# Antibody mutations at the surface of FliS

The target is FliS, the flagellar secretion chaperone of Salmonella typhimurium: MYTASGIKAYAQVSVESAVMSASPHQLIEMLFDGANSALVRARLFLEQGDVVAKGEALSKAINIIDNGLKAGLDQEKGGEIATNLSELYDYMIRRLLQANLRNDAQAIEEVEGLLSNIAEAWKQISPKASFQESR

The starting binder is an antibody Fv: VH: QVELVQSGAEVKKPGESLKISCKGSGYTFTYNNIGWVRQAPGKGLEWMGEIDPEKSRIEYSPSFQGQVTISADKSISTAYLQWSSLKASDTAMYYCARRGDEPVEFAYWGQGTLVTVSS VL: DIALTQPASVSGSPGQSITISCTGTSSKGEKFILISWYQQHPGKAPKLMIYENKKRASGVSNRFSGSKSGNTASLTISGLQAEDEADYYCSSFIFKRHIEVFGGGTKLTVL

A model of the two together, with the target as the first chain:
Amino acid sequence: MYTASGIKAYAQVSVESAVMSASPHQLIEMLFDGANSALVRARLFLEQGDVVAKGEALSKAINIIDNGLKAGLDQEKGGEIATNLSELYDYMIRRLLQANLRNDAQAIEEVEGLLSNIAEAWKQISPKASFQESR
Amino acid sequence: QVELVQSGAEVKKPGESLKISCKGSGYTFTYNNIGWVRQAPGKGLEWMGEIDPEKSRIEYSPSFQGQVTISADKSISTAYLQWSSLKASDTAMYYCARRGDEPVEFAYWGQGTLVTVSS
Amino acid sequence: DIALTQPASVSGSPGQSITISCTGTSSKGEKFILISWYQQHPGKAPKLMIYENKKRASGVSNRFSGSKSGNTASLTISGLQAEDEADYYCSSFIFKRHIEVFGGGTKLTVL
């Protein structure tokens, strides 16, 4: 599903103390939490009419989805599940672009819901089952 | 099939007003933004702004804010680009283009309207 | 002070691969997150070729590929053909400013 090396590389670019001690499974949880938090803020800034802050928050969420969650997928070993998630992340990114262009808070909320569903499923999966051990 | 048909070429003098049109068909007009893109002779593409036709929400490029008016009449599925007082520097090809759901980027373009402003 | 910079021209021979670069700069540090590419033949409207950095638009040959690394995006055309001779523009929506920016354009000549 995800490669441990890809997720760790993205997380290390962020350089947060919690990132340095987190397991690969925990790193993915932190990406979901970060993306959802950015989307909640984006929706609030949209309602306030703060174009710059909305754009910053959406940019952060898209970066986490694209360069963290999507880029971290193990396409070779993840099979159909990794392919389906990659397409879903592409949909989320596209949906957020449309939401910004049309000032559509409901589209942001839709992506929040999709991420939350995936995040909940991720929490219920055993850490060993989520990653293949690499040598 | 999505189609954008623009009004015909215009030859104008400085100081005259002008309103050019872009009629969309083959889709629900209010579901997607329409953008306007200028191309001066021999030059590149410039995004002028775009409109959400459902809510008449308009965004302008800073370079064109106050220089043109973008509008739409959703009852006839038509977007407009309008000048109150043309300048010679307004001589250009003007394209309308539609965003979508996938791609969100401008996959659908009108044929262009050539506007010539000269004495 | 926000721009997408492209070379003015590139050239190649039939059958070769060529790459057109698109480098984003911003005085306020804005990011160019999603790059698209448009092809324009003389006298015709632009045609969307690549969106979301590397996705091909419907009906676009797999000879066209897009990539992005940092603030630089690239359009690569493999197996160059005479019909590829056209102007090419990169573009990106700037979330913070709510504007679309086009690059200056690159004229591709097939020798």

The site is a mostly helical surface where FliS Leu58, Ile62, Ile93, Leu97 and Leu101 lie among polar residues, including Arg94, Asn100 and Arg102. Binder residues are marked HC (heavy chain) or LC (light chain), and unmarked residues belong to FliS. Numbering is sequential along each chain.

All structures and outcomes here are computed rather than measured. Each mutant is compared with the parent, the best design so far.

## LC Phe95 to Val, LC Glu100 to Asn

Problem: In CDR-L3, LC Phe95 touches Gly55, Leu58, Ile62, Leu97 and Asn100, while LC Glu100 has no stable partner. How does this pair of mutations fare?

Solution: The mutant ranks lower. Valine touches Leu58, Ser59 and Ile62, and asparagine stays unengaged. Losing the ring's reach may matter, though neither mutation is isolated.

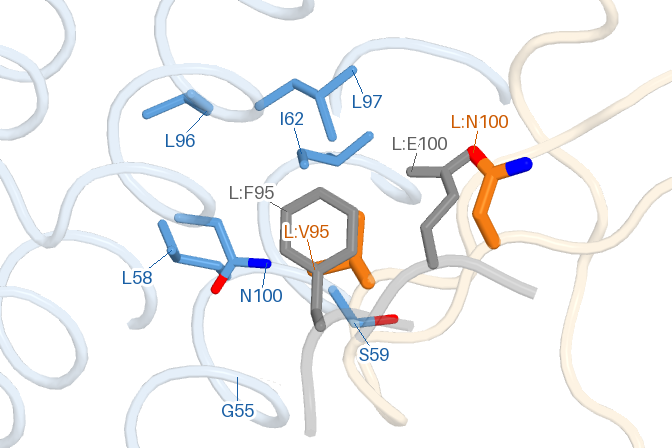
LC Phe95 to Val and LC Glu100 to Asn (old gray, new orange), with FliS residues including Leu58 and Leu97 (blue). Here and below, any dashes link polar atoms that lie close in one sampled model; the description keeps to bonds found in a majority of the models.

## HC Arg57 to His

Problem: HC Arg57 in CDR-H2 rests against Asn103, near Lys54. What does histidine do?

Solution: It comes out ahead in the prediction, giving a new parent. Histidine only grazes Asn103, and HC Asp101 gains a hydrogen bond to Gln98. Less repulsion from Lys54 is a likely reason.

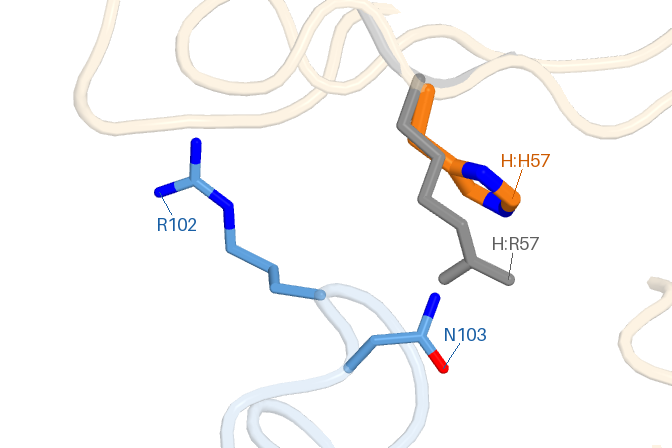
HC Arg57 to His, with Arg102 and Asn103.

## HC Arg99 to Tyr

Problem: HC Arg99 in CDR-H3 lies against Leu101. How does tyrosine compare?

Solution: It underperforms in silico. Tyrosine still meets Leu101, but other HC residues lose bonds to Arg102 and Gln98, suggesting that the ring disturbs its neighbors.

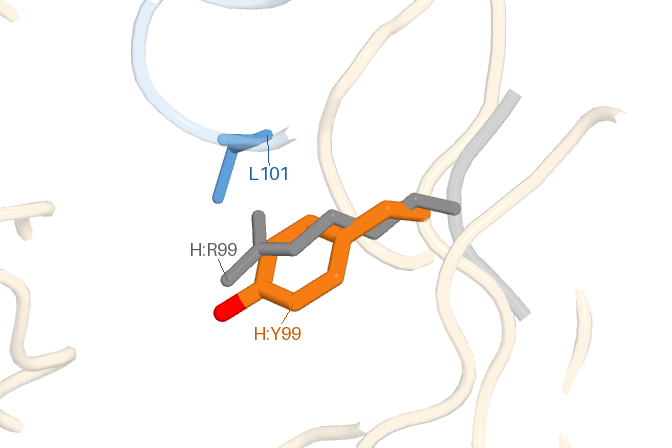
HC Arg99 to Tyr, with Leu101.

## HC Asp52 to Tyr, LC Phe95 to Asn

Problem: HC Asp52 in CDR-H2 forms a salt bridge with Arg102, and LC Phe95 covers Leu58, Ile62 and Leu97. What follows when both change?

Solution: The mutant comes out behind in the prediction. Tyrosine touches Arg102 without pairing its charge, while asparagine leaves the hydrophobic patch and hydrogen-bonds to Ser59 and Asn100. Either loss could be responsible.

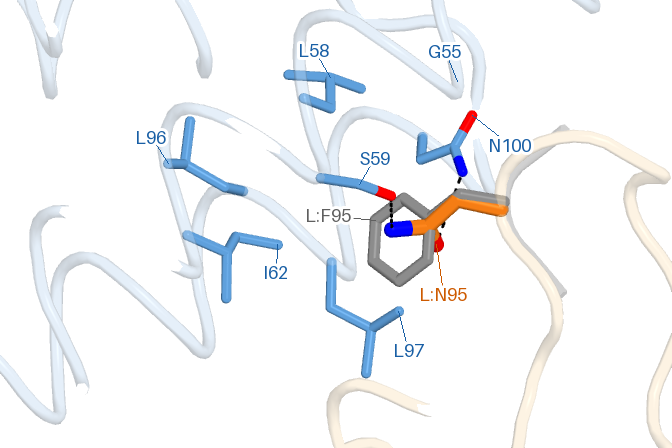
LC Phe95 to Asn, with Leu58, Ser59 and Asn100.

## LC Phe95 to Ile

Problem: How does isoleucine compare with the ring on that same patch?

Solution: It ranks lower. Only the Gly55 and Leu97 contacts remain, so hydrophobicity alone seems insufficient without a matching shape.

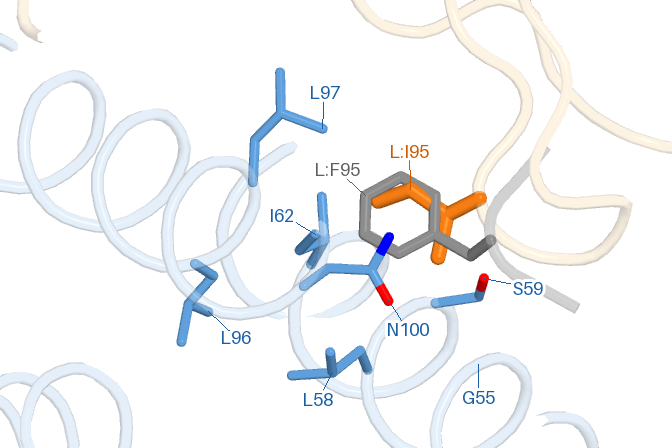
LC Phe95 to Ile, with Gly55, Ile62 and Leu97.

## LC Lys96 to Leu

Problem: LC Lys96 in CDR-L3 forms a salt bridge with Glu56. What happens with leucine?

Solution: The mutant underperforms in silico. Leucine touches Gly55 and Glu56, which probably cannot repay the lost charge pair.

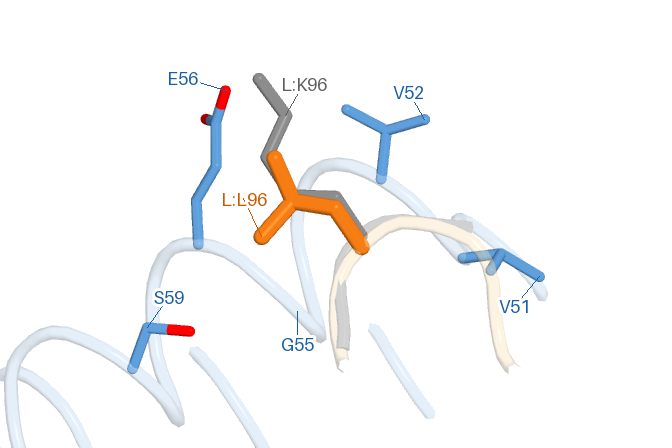
LC Lys96 to Leu, with Gly55 and Glu56.

## HC Pro103 to Gly, LC Lys31 to Arg, LC Phe93 to Tyr

Problem: HC Pro103 (CDR-H3) and LC Lys31 (CDR-L1) lack lasting contacts, while LC Phe93 (CDR-L3) touches Leu97, Asn100 and Leu101. Where does this mutant rank?

Solution: It ranks far lower. Glycine's backbone hydrogen-bonds to Gln98, arginine to Asn67 and tyrosine to Asn100, but HC Glu102 loses its Arg94 salt bridge. Glycine may loosen CDR-H3, though this mutant cannot separate the causes.

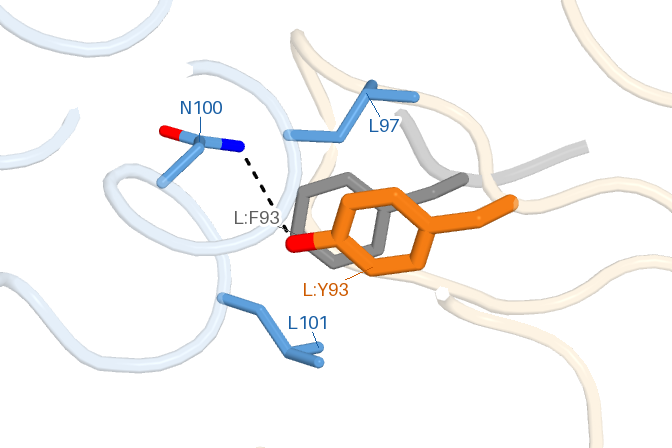
LC Phe93 to Tyr, with Leu97, Asn100 and Leu101.

## LC Phe93 to Tyr

Problem: What if only this ring, beside Leu97, Asn100 and Leu101, changes?

Solution: The ranking hardly moves. Tyrosine keeps those contacts and hydrogen-bonds to Asn100, a gain perhaps offset by contacts lost elsewhere at Leu58, Ser59 and Gln98.

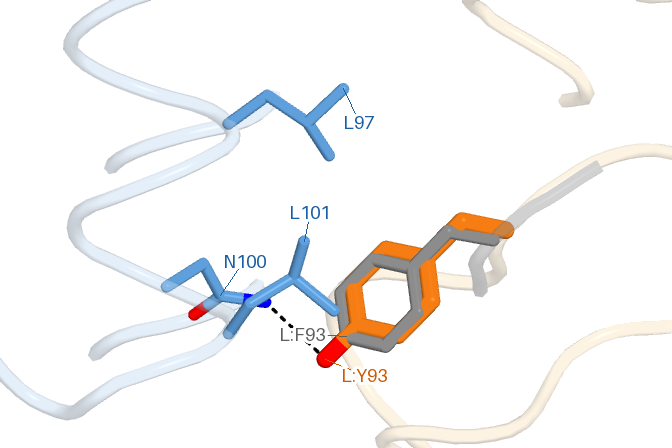
LC Phe93 to Tyr, beside Leu97, Asn100 and Leu101.

## LC Asn53 to Arg

Problem: LC Asn53 in CDR-L2 just brushes Asp66. What does arginine do?

Solution: The mutant roughly ties with the parent. A salt bridge to Asp66 forms, but the cost of stripping water from both charges may cancel its benefit.

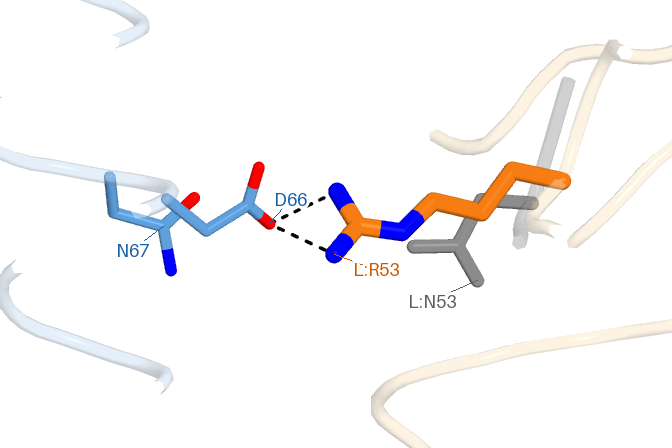
LC Asn53 to Arg, with Asp66 and Asn67.

## HC Asn33 to Met, HC Glu54 to Tyr, LC Lys55 to Ser

Problem: Arg102 has a hydrogen bond with HC Asn33 (CDR-H1) and a salt bridge with HC Glu54 (CDR-H2). LC Lys55 (CDR-L2) pairs with Asp90. How do their replacements fare?

Solution: They come out far behind in the prediction. Methionine lies against Leu101 and Arg102, tyrosine skims Arg102, and serine has no partner. The combined polar losses probably explain the drop.

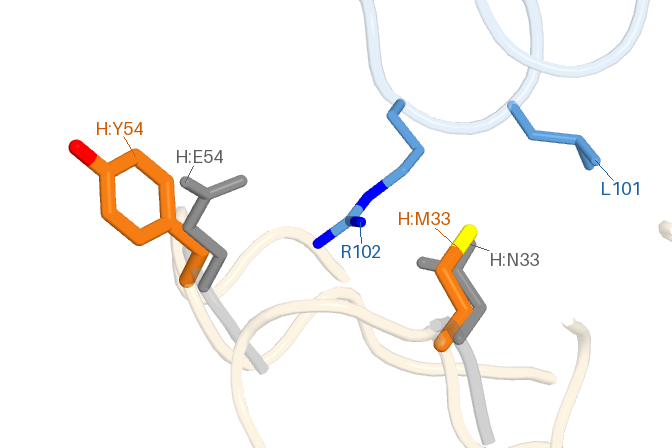
HC Asn33 to Met and HC Glu54 to Tyr, with Leu101 and Arg102.

## LC Leu34 to Trp, LC His98 to Asn

Problem: LC Leu34 (CDR-L1) touches Ile93 and Leu97. LC His98 (CDR-L3) touches Val51 and Leu101 and bonds to the Asn100 backbone. What does changing both do?

Solution: The mutant outperforms the parent in silico and replaces it. Tryptophan rests on Ile93 and Arg94, while asparagine touches Val51 and hydrogen-bonds to Asn100. The broad ring may cover the helix better, but either mutation could supply the gain.

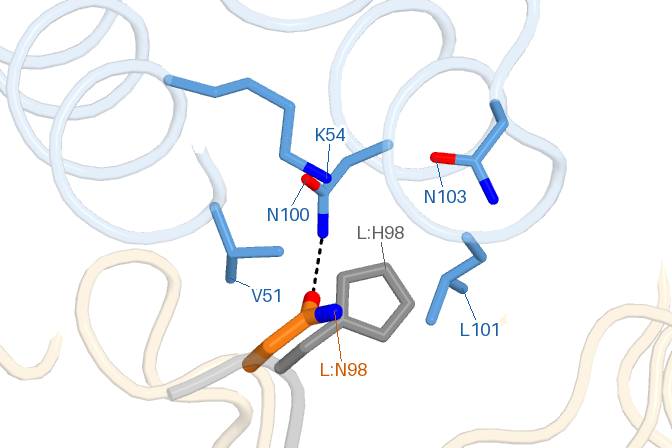
LC His98 to Asn, with Val51, Asn100 and Leu101.

## LC Lys31 to Arg, LC Phe93 to Tyr

Problem: LC Lys31 remains unengaged, and LC Phe93 touches Leu97 and Leu101. How do these mutations fare with HC Pro103 intact?

Solution: They rank about level with the parent, despite arginine bonding to Asp66 and Asn67 and tyrosine to Asn100. This implicates HC Pro103 to Gly in the earlier large drop, although the parent has since changed.

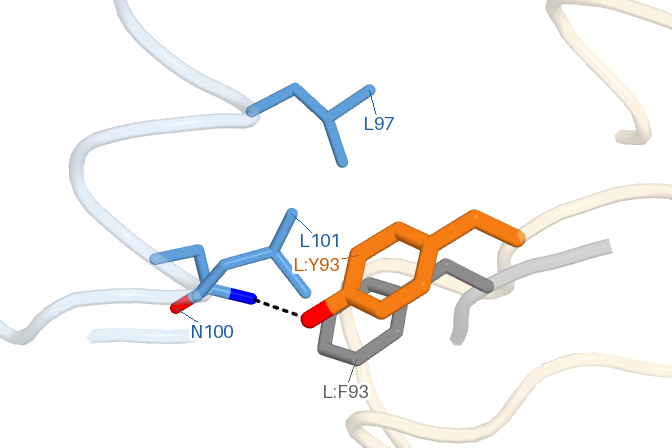
LC Phe93 to Tyr, near Leu97, Asn100 and Leu101.

## HC His57 to Thr

Problem: HC His57 now hydrogen-bonds to Asn103. How does threonine compare?

Solution: The prediction is essentially unchanged. Threonine scarcely reaches Asn103, suggesting that this bond matters less than avoiding positive charge here.

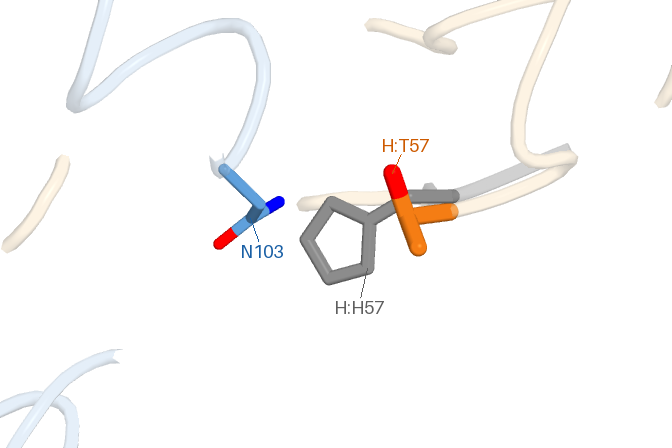
HC His57 to Thr, with Asn103.

## HC Tyr31 to Asp

Problem: HC Tyr31 in CDR-H1 hydrogen-bonds to Arg102 through its backbone. What does aspartate change?

Solution: The mutant ranks about the same. The bond persists, presumably because it does not rely on the side chain.

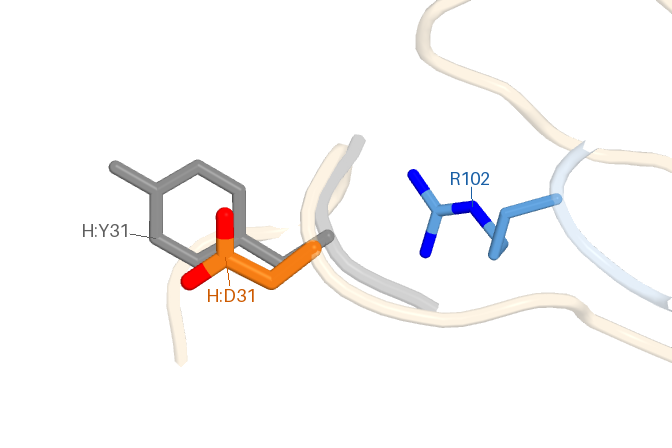
HC Tyr31 to Asp, with Arg102.

## HC His57 to Asp, LC Phe93 to Tyr, LC Phe95 to Val

Problem: HC His57 bonds to Asn103, LC Phe93 touches Leu97 and Leu101, and LC Phe95 spans Leu58, Ile62 and Leu97. Where does this combination land?

Solution: It comes out slightly ahead in the prediction and becomes the parent. Aspartate keeps the Asn103 bond, valine retains Leu58 and Ile62, and both tyrosine and valine's backbone hydrogen-bond to Asn100. Those bonds, or an acid near Lys54, may compensate for the lost ring.

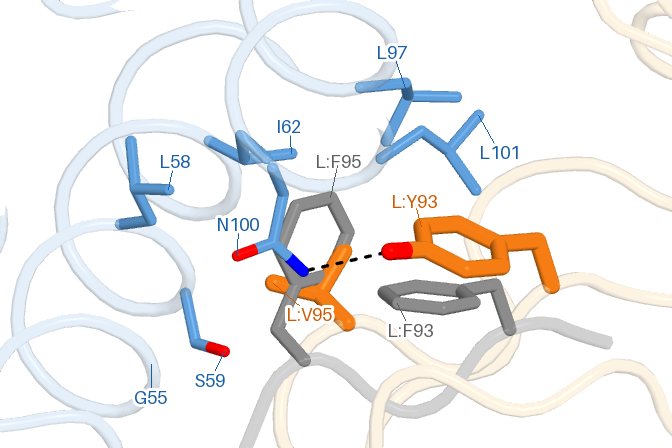
LC Phe95 to Val and LC Phe93 to Tyr, with Leu58, Ile62 and Asn100.

## HC Pro53 to Asp

Problem: HC Pro53 in CDR-H2 lightly touches Arg102. What does an acid do here?

Solution: The ranking stays about level, so the parent is kept. Aspartate finds no stable partner. Arg102 loses bonds to HC Thr30, HC Asn33 and HC Asp52 but pairs with HC Asp101, and LC Lys96 pairs with Glu56. These shifts may balance out.

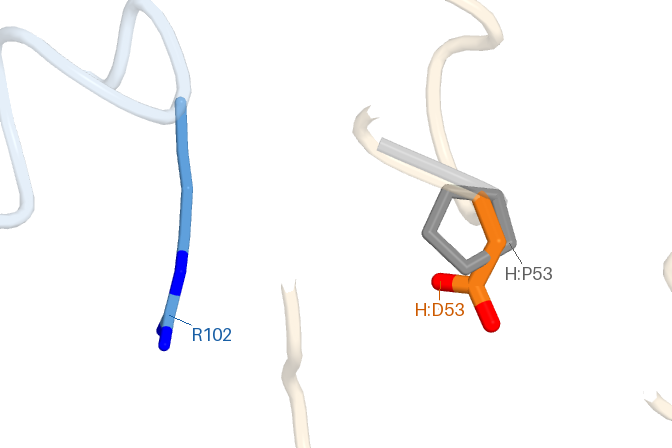
HC Pro53 to Asp, with Arg102.

## What FliS wants from a binder

The best design carries HC Arg57 to Asp, LC Leu34 to Trp, LC Phe93 to Tyr, LC Phe95 to Val and LC His98 to Asn. It ranks far higher than the start, with a confidently predicted interface.

Its sequence is: VH: QVELVQSGAEVKKPGESLKISCKGSGYTFTYNNIGWVRQAPGKGLEWMGEIDPEKSDIEYSPSFQGQVTISADKSISTAYLQWSSLKASDTAMYYCARRGDEPVEFAYWGQGTLVTVSS VL: DIALTQPASVSGSPGQSITISCTGTSSKGEKFIWISWYQQHPGKAPKLMIYENKKRASGVSNRFSGSKSGNTASLTISGLQAEDEADYYCSSYIVKRNIEVFGGGTKLTVL

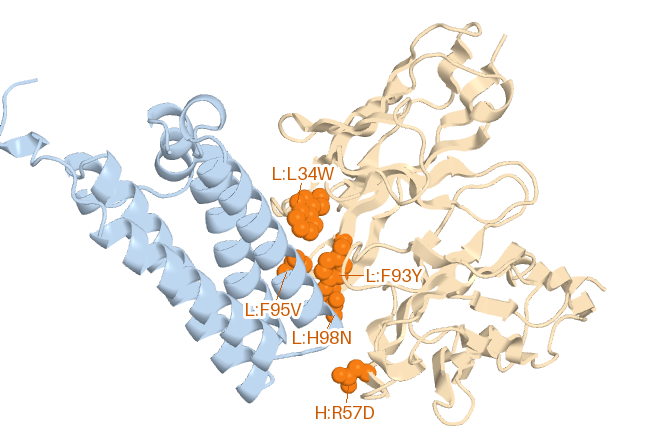
The final complex, with FliS pale blue, the binder pale orange and mutated side chains as orange spheres.

The predictions favor polar partners for two FliS arginines: HC Asn33, HC Asp52 and HC Glu54 around Arg102, and HC Glu102 and LC Glu52 at Arg94. They also favor hydrophobic cover, with LC Trp34 over Ile93 and Leu97 and an aromatic ring at LC 93 over Leu101. LC 95 does best when it reaches Leu58 and Ile62, as phenylalanine does, or valine in the final combination. HC 57 suits a neutral or acidic residue.

The predictions disfavor arginine at HC 57, tyrosine for HC Arg99, isoleucine at LC 95, leucine for LC Lys96 and probably glycine for HC Pro103. An added hydrogen bond or salt bridge does not by itself ensure better predicted binding.